The target is an anti-sigma factor antagonist from Streptomyces.

Target sequence: MTPPANPHARTRVNGPCTVVELTGEIDLATAGFVADQLDAVTAAAAVDVLVDLRGVGFFDCSGLRVLCRAQDRAVRGGGRLRVVCDQPSLHRLFRATGLLGRFPPLASLPDGVTDNRTE

Starting minibinder sequence: MISEEELEQIRQQIVLDLWRIAERLDPSHAAEYSKVSRRVQKMLDLVDDIAEAEEAAEKRGKSPSRKFRLAMEKLLRRLRDLLAAFRARIR

All structures and outcomes here are computational predictions, not experimental measurements.

What happens when the binder's tyrosine 33 goes to glycine and glutamine 41 to tyrosine? The design ranks far worse than the start. Gly33 gives up most of the contact with target Leu28. Tyr41 reaches target Leu93 but loses glutamine's hydrogen bond to the Phe59 backbone. Glycine may also loosen the helix, though either mutation could be responsible.

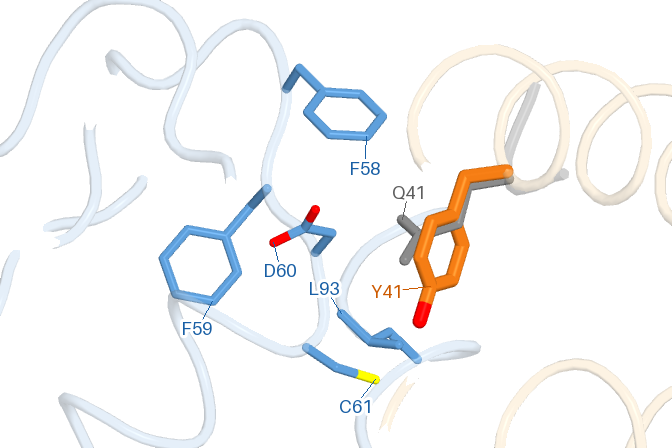
Glutamine 41 to tyrosine near target Phe58, Asp60 and Leu93, with the old side chain gray, the new one orange and target residues blue. In every panel, a dashed line is a polar contact in that particular model; the text goes by what most predictions agree on, which may be fewer bonds.

How does the starting design respond to tryptophan 19 to isoleucine, serine 37 to glutamine and glutamine 41 to phenylalanine? It is expected to be a much weaker binder, and no reliable bound arrangement emerges. Trp19 originally lies against target Cys61, Leu64, Arg65 and Leu99, a patch that isoleucine is probably too small to cover. The other mutations put hydrogen bonds to target Asp60 and Phe59 at risk.

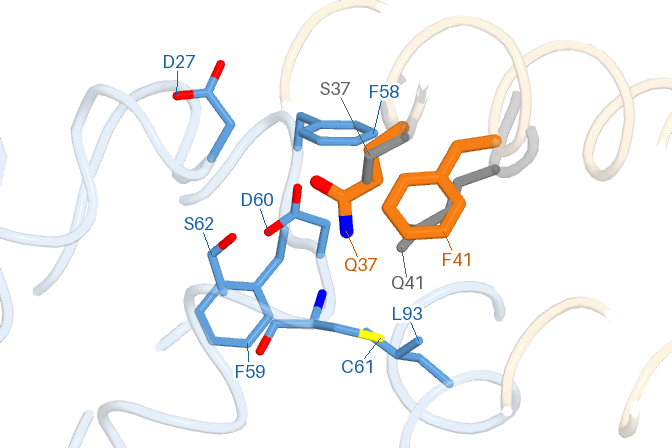
Glutamine 41 to phenylalanine and serine 37 to glutamine, overlaid on the earlier pose near target Phe58, Phe59 and Asp60.

What about glutamine 12 to asparagine, valine 15 to alanine and alanine 30 to glutamate? This ranks far worse than the start and cannot be placed on the target with confidence. Two side chains touching target Ala96 shorten, while a charge replaces the alanine beside the target's nonpolar Leu28, a plausible mismatch.

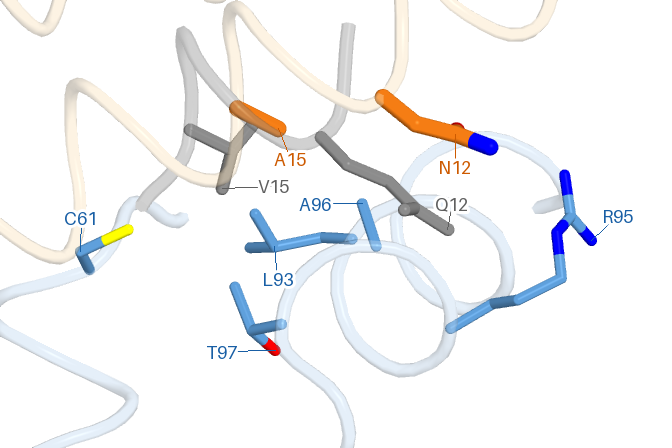
Valine 15 to alanine and glutamine 12 to asparagine near target Arg95, Ala96 and Thr97.

Where do tyrosine 33 to threonine, serine 34 to asparagine and arginine 38 to phenylalanine lead? A much weaker binder than the start is expected, with its position unresolved. Phenylalanine cannot reproduce Arg38's salt bridges to target Glu25 and Asp27, and threonine probably offers target Leu28 less surface than a ring does.

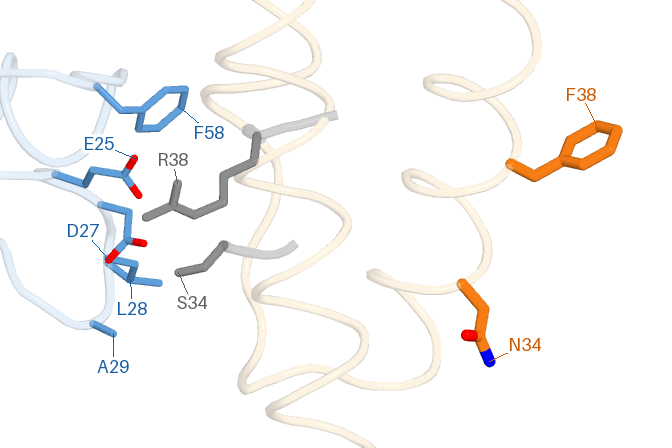
Serine 34 to asparagine and arginine 38 to phenylalanine, overlaid on the earlier pose near target Glu25, Asp27 and Leu28.

What if serine 34 to asparagine comes with leucine 18 to phenylalanine and serine 37 to asparagine? The ranking is about the same, so the start remains the best design so far. Asn34 keeps the hydrogen bond to the target's Leu28 backbone and Asn37 keeps the one to Asp60, suggesting that small polar residues can substitute for each other here. Binder Phe18 finds no lasting contact.

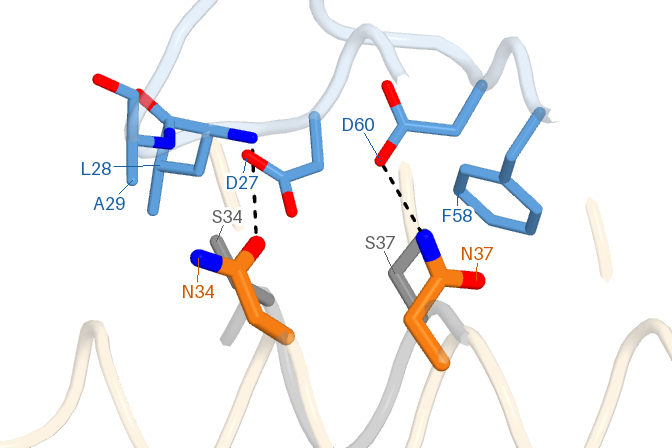
Serine 34 to asparagine and serine 37 to asparagine near target Asp27, Leu28 and Asp60.

How do glutamine 12 to serine and glutamine 13 to glutamate fare? The pair ranks better and is carried forward. Ser12 still rests against target Ala96 and adds a hydrogen bond to its backbone, so a short hydroxyl side chain seems to fit the spacing. Position 13 makes no consistent contact before or after, although its new charge could contribute.

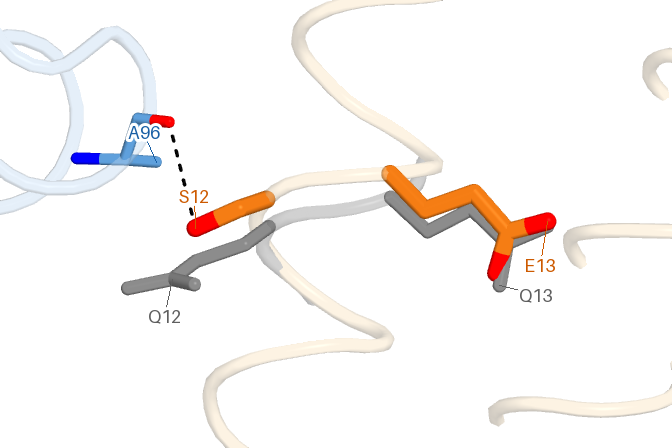
Glutamine 12 to serine and glutamine 13 to glutamate, shown with target Ala96.

What comes of adding valine 15 to alanine, alanine 22 to methionine and serine 34 to asparagine? The result is expected to be a stronger binder, and all three mutations are kept. Where Ala22 only grazes target Arg65, the long, flexible Met22 reaches Leu28, Cys61, Ser62 and Arg65. Asn34 adds a hydrogen bond to target Asp27, and Ala15 still touches Ala96. Methionine filling unused space is a likely explanation, though this round does not isolate it.

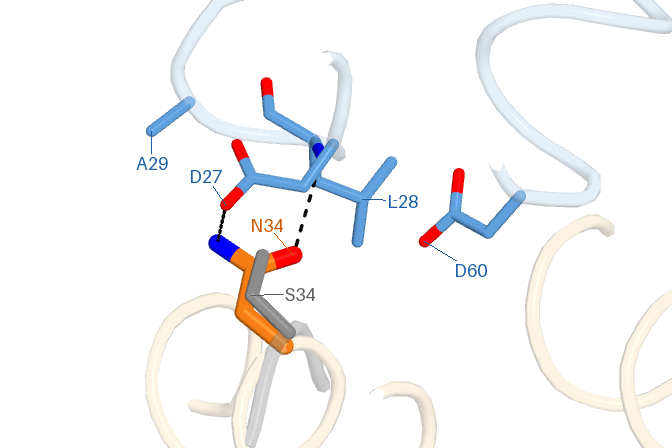
Serine 34 to asparagine near target Asp27, Leu28, Ala29 and Asp60.

What is the effect of leucine 25 to tryptophan, arginine 38 to glutamate and aspartate 45 to tryptophan? The variant ranks far worse than the best design so far and has no dependable placement. Glu38 would face the target's acidic Glu25 and Asp27, probably turning attraction into repulsion. Trp45 cannot replace aspartate's salt bridge to target Arg92.

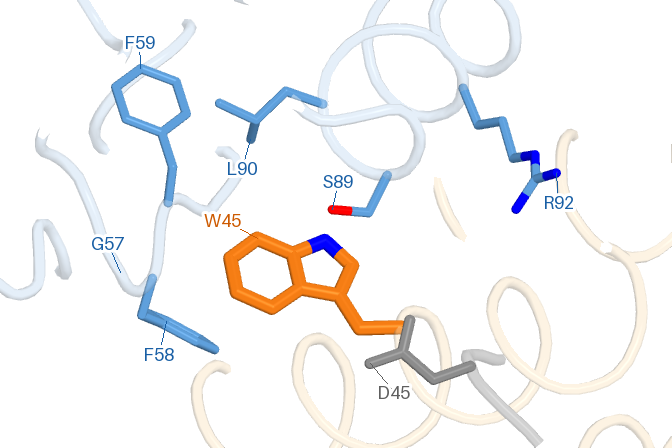
Aspartate 45 to tryptophan near target Phe58, Ser89 and Arg92.

How about serine 37 to leucine, arginine 38 to lysine and glutamine 41 to glutamate? This is expected to be a much weaker binder, and it sits differently on the target. Leu37 trades serine's hydrogen bond to target Asp60 for contact with Leu93 and Thr97. Lys38 loses arginine's salt bridges despite keeping the charge, and Glu41 leaves target Phe58. The original residues may together hold the helix in position.

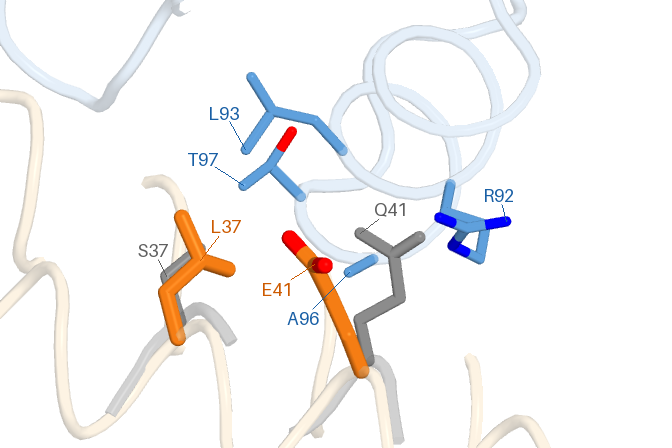
Serine 37 to leucine and glutamine 41 to glutamate near target Arg92, Leu93 and Thr97, with the old binder overlaid on the new pose.

What do arginine 38 to isoleucine and aspartate 45 to asparagine do? They make the design rank worse. Ile38 still touches target Asp27 and Phe58, but the salt bridges to Glu25 and Asp27 disappear. Asn45 loses the bridge to target Arg92 and only brushes Phe58 and Ser89. Surface contact alone apparently does not replace these polar interactions.

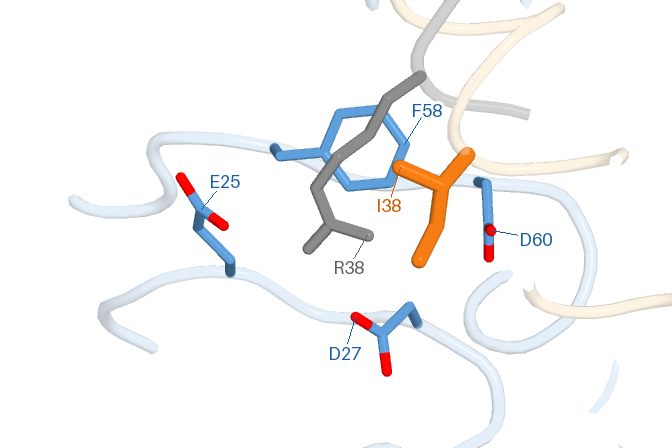
Arginine 38 to isoleucine near target Glu25, Asp27 and Phe58.

Which way do leucine 18 to asparagine and asparagine 34 to lysine move the design? It ranks far worse. Lys34 gains salt bridges to target Glu25 and Asp27, and Asn18 meets Cys61 and Thr97. However, position 34 loses its hydrogen bond to the target's Leu28 backbone, binder Ser12 leaves Ala96, and binder Met22 leaves Leu28. The new contacts seem to come at the expense of the wider fit.

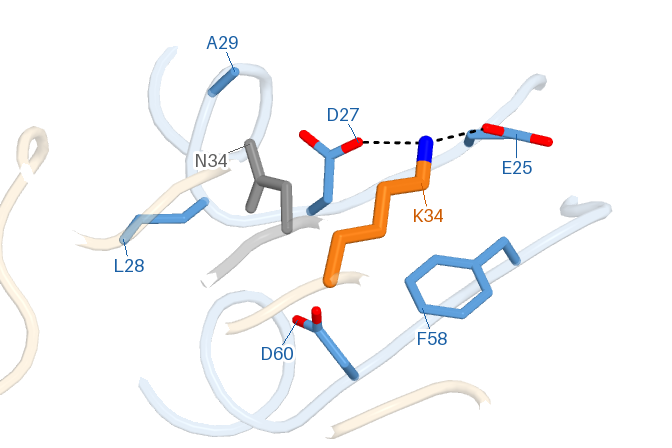
Asparagine 34 to lysine near target Glu25, Asp27 and Leu28.

What follows from alanine 15 to glutamine and aspartate 48 to lysine? A weaker binder is expected. Lys48 replaces a salt bridge to target Arg92 with a nearby positive charge that probably repels it. The larger Gln15 reaches target Leu93, but binder Ser12 loses its hydrogen bond to Ala96 and binder Leu16 its contact with Thr97.

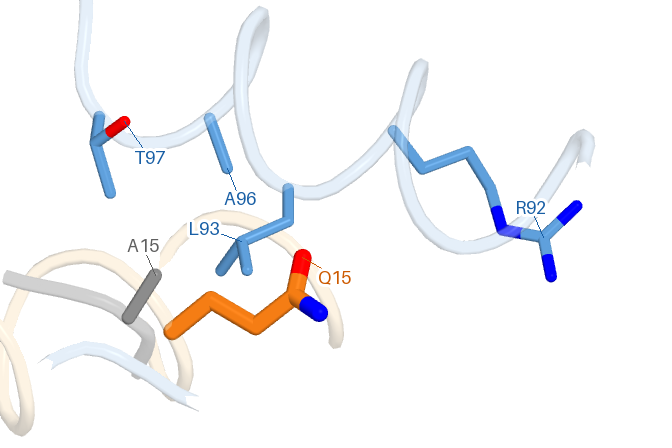
Alanine 15 to glutamine near target Leu93, Ala96 and Thr97.

How does a round of arginine 11 to glutamate, arginine 38 to glutamine and lysine 59 to arginine turn out? It ranks better and becomes the best design so far. Arg11 hardly engages the target, whereas Glu11 lies against target Arg92 and forms a salt bridge with Arg95. Gln38 gives up arginine's salt bridges but hydrogen bonds to target Glu25 and stays against Phe58. Binder Arg59 makes no lasting contact, so matching the target's positive patch is the likeliest benefit.

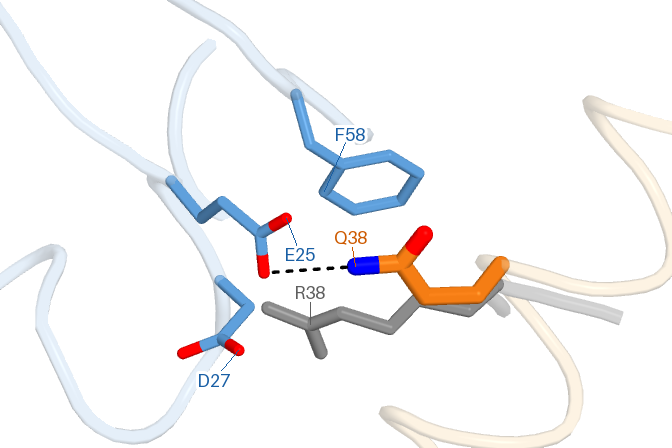
Arginine 38 to glutamine near target Glu25, Asp27 and Phe58.

What changes with tyrosine 33 to phenylalanine, glutamine 38 to arginine and glutamine 41 to serine? Predicted binding is about the same, and the mutations are not kept. Phe33 holds target Leu28 and reaches Cys61, suggesting that the ring matters more than the hydroxyl. Arg38 regains its salt bridges, while Ser41 touches target Phe58 but loses the bond to the Phe59 backbone. Gains and losses may cancel.

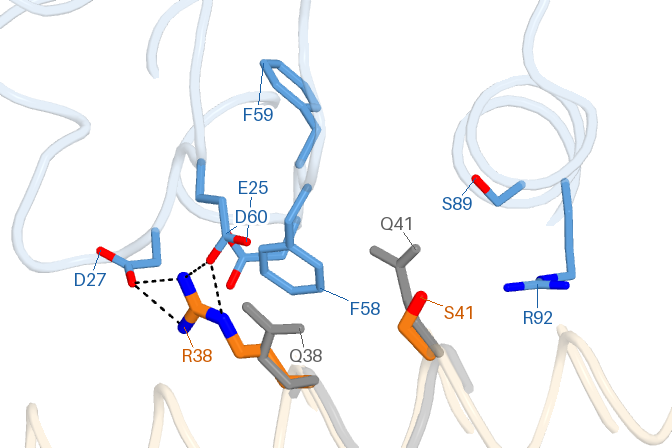
Glutamine 41 to serine and glutamine 38 to arginine near target Glu25, Asp27, Phe58 and Phe59.

Where does the design land with serine 12 to aspartate, glutamate 23 to arginine and aspartate 45 to tyrosine? It ranks worse. Asp12 pairs with target Arg95, but its hydrogen bond to Ala96 is gone and binder Glu11 loses its own bridge to Arg95. Tyr45 exchanges the bridge to target Arg92 for contacts with Phe58, Ser89 and the Phe59 backbone. Binder Arg23 has no steady partner. The exchanges appear to cost more than they return.

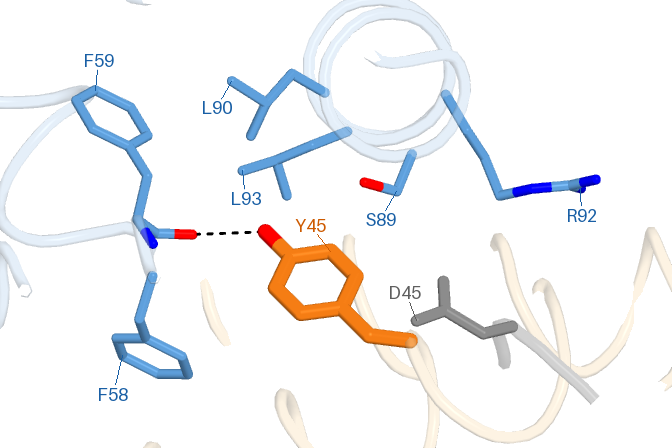
Aspartate 45 to tyrosine near target Phe58, Phe59, Ser89 and Arg92.

What results from serine 12 to leucine and tryptophan 19 to leucine? The design is expected to be a much weaker binder, with no trustworthy model of the complex. Leucine's side chain cannot make Ser12's hydrogen bond to target Ala96, and it probably cannot span target Cys61, Leu64 and Arg65 as tryptophan's broad ring does.

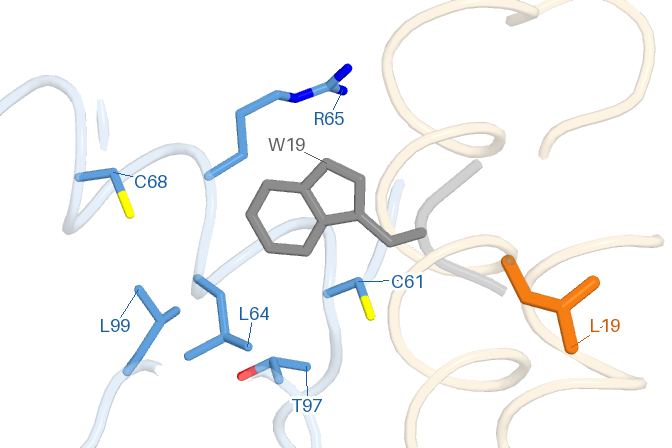
Tryptophan 19 to leucine, overlaid on the earlier pose near target Cys61, Leu64 and Arg65.

How do serine 12 to aspartate, serine 37 to glutamate and glutamine 41 to methionine compare? The variant ranks far worse, and its placement is uncertain. Glu37 would put a negative charge where serine hydrogen bonds to target Asp60, a likely repulsion. The other mutations remove the side chains that bond to the target's backbone at Ala96 and Phe59.

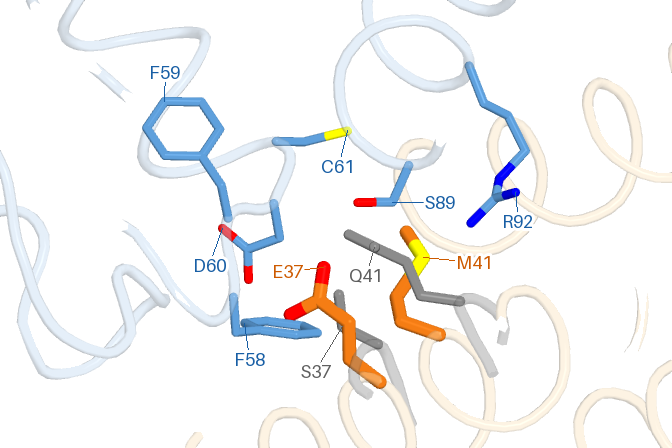
Glutamine 41 to methionine and serine 37 to glutamate near target Phe58, Phe59 and Asp60.

The best design overall ranks far better than the start and has a confidently predicted interface. It carries arginine 11 to glutamate, glutamine 12 to serine, glutamine 13 to glutamate, valine 15 to alanine and alanine 22 to methionine in the first helix. The second helix carries serine 34 to asparagine, arginine 38 to glutamine and lysine 59 to arginine.

Final sequence: MISEEELEQIESEIALDLWRIMERLDPSHAAEYNKVSQRVQKMLDLVDDIAEAEEAAERRGKSPSRKFRLAMEKLLRRLRDLLAAFRARIR

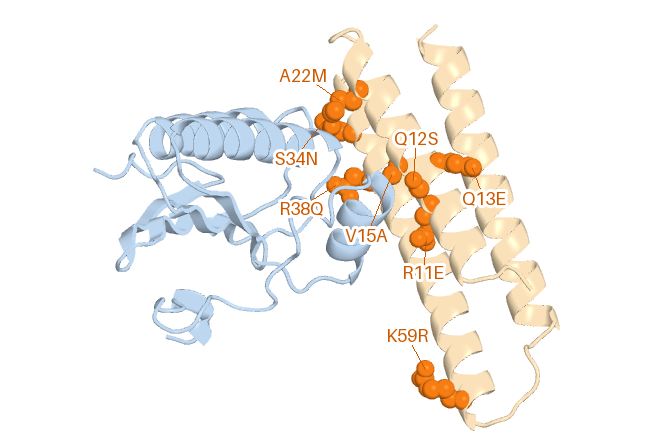
The final complex, with the target pale blue, the binder pale orange and side chains that differ from the start as orange spheres.

Because every round combines mutations, preferences at single positions are inferences. On the binder's first helix, the predictions favor a large aromatic at 19 and a long nonpolar side chain at 22, covering the target around Cys61 and Arg65. Small residues suit 12 and 15 beside target Ala96, with serine at 12 supplying a hydrogen bond. Acidic residues at binder positions 8, 11, 45 and 48 complement target Arg95 and Arg92.

On the second helix, the predictions favor an aromatic ring at 33 against target Leu28, asparagine at 34 for Asp27 and the Leu28 backbone, and a small neutral hydrogen bonder at 37 for Asp60. Glutamine or arginine suits 38 near target Glu25, and glutamine or serine suits 41 beside Phe58. They disfavor shrinking binder Trp19 or Tyr33, putting acids at 37 or 38, removing the acids at 45 or 48, and replacing the polar residues at 37, 38 and 41 with hydrophobic ones.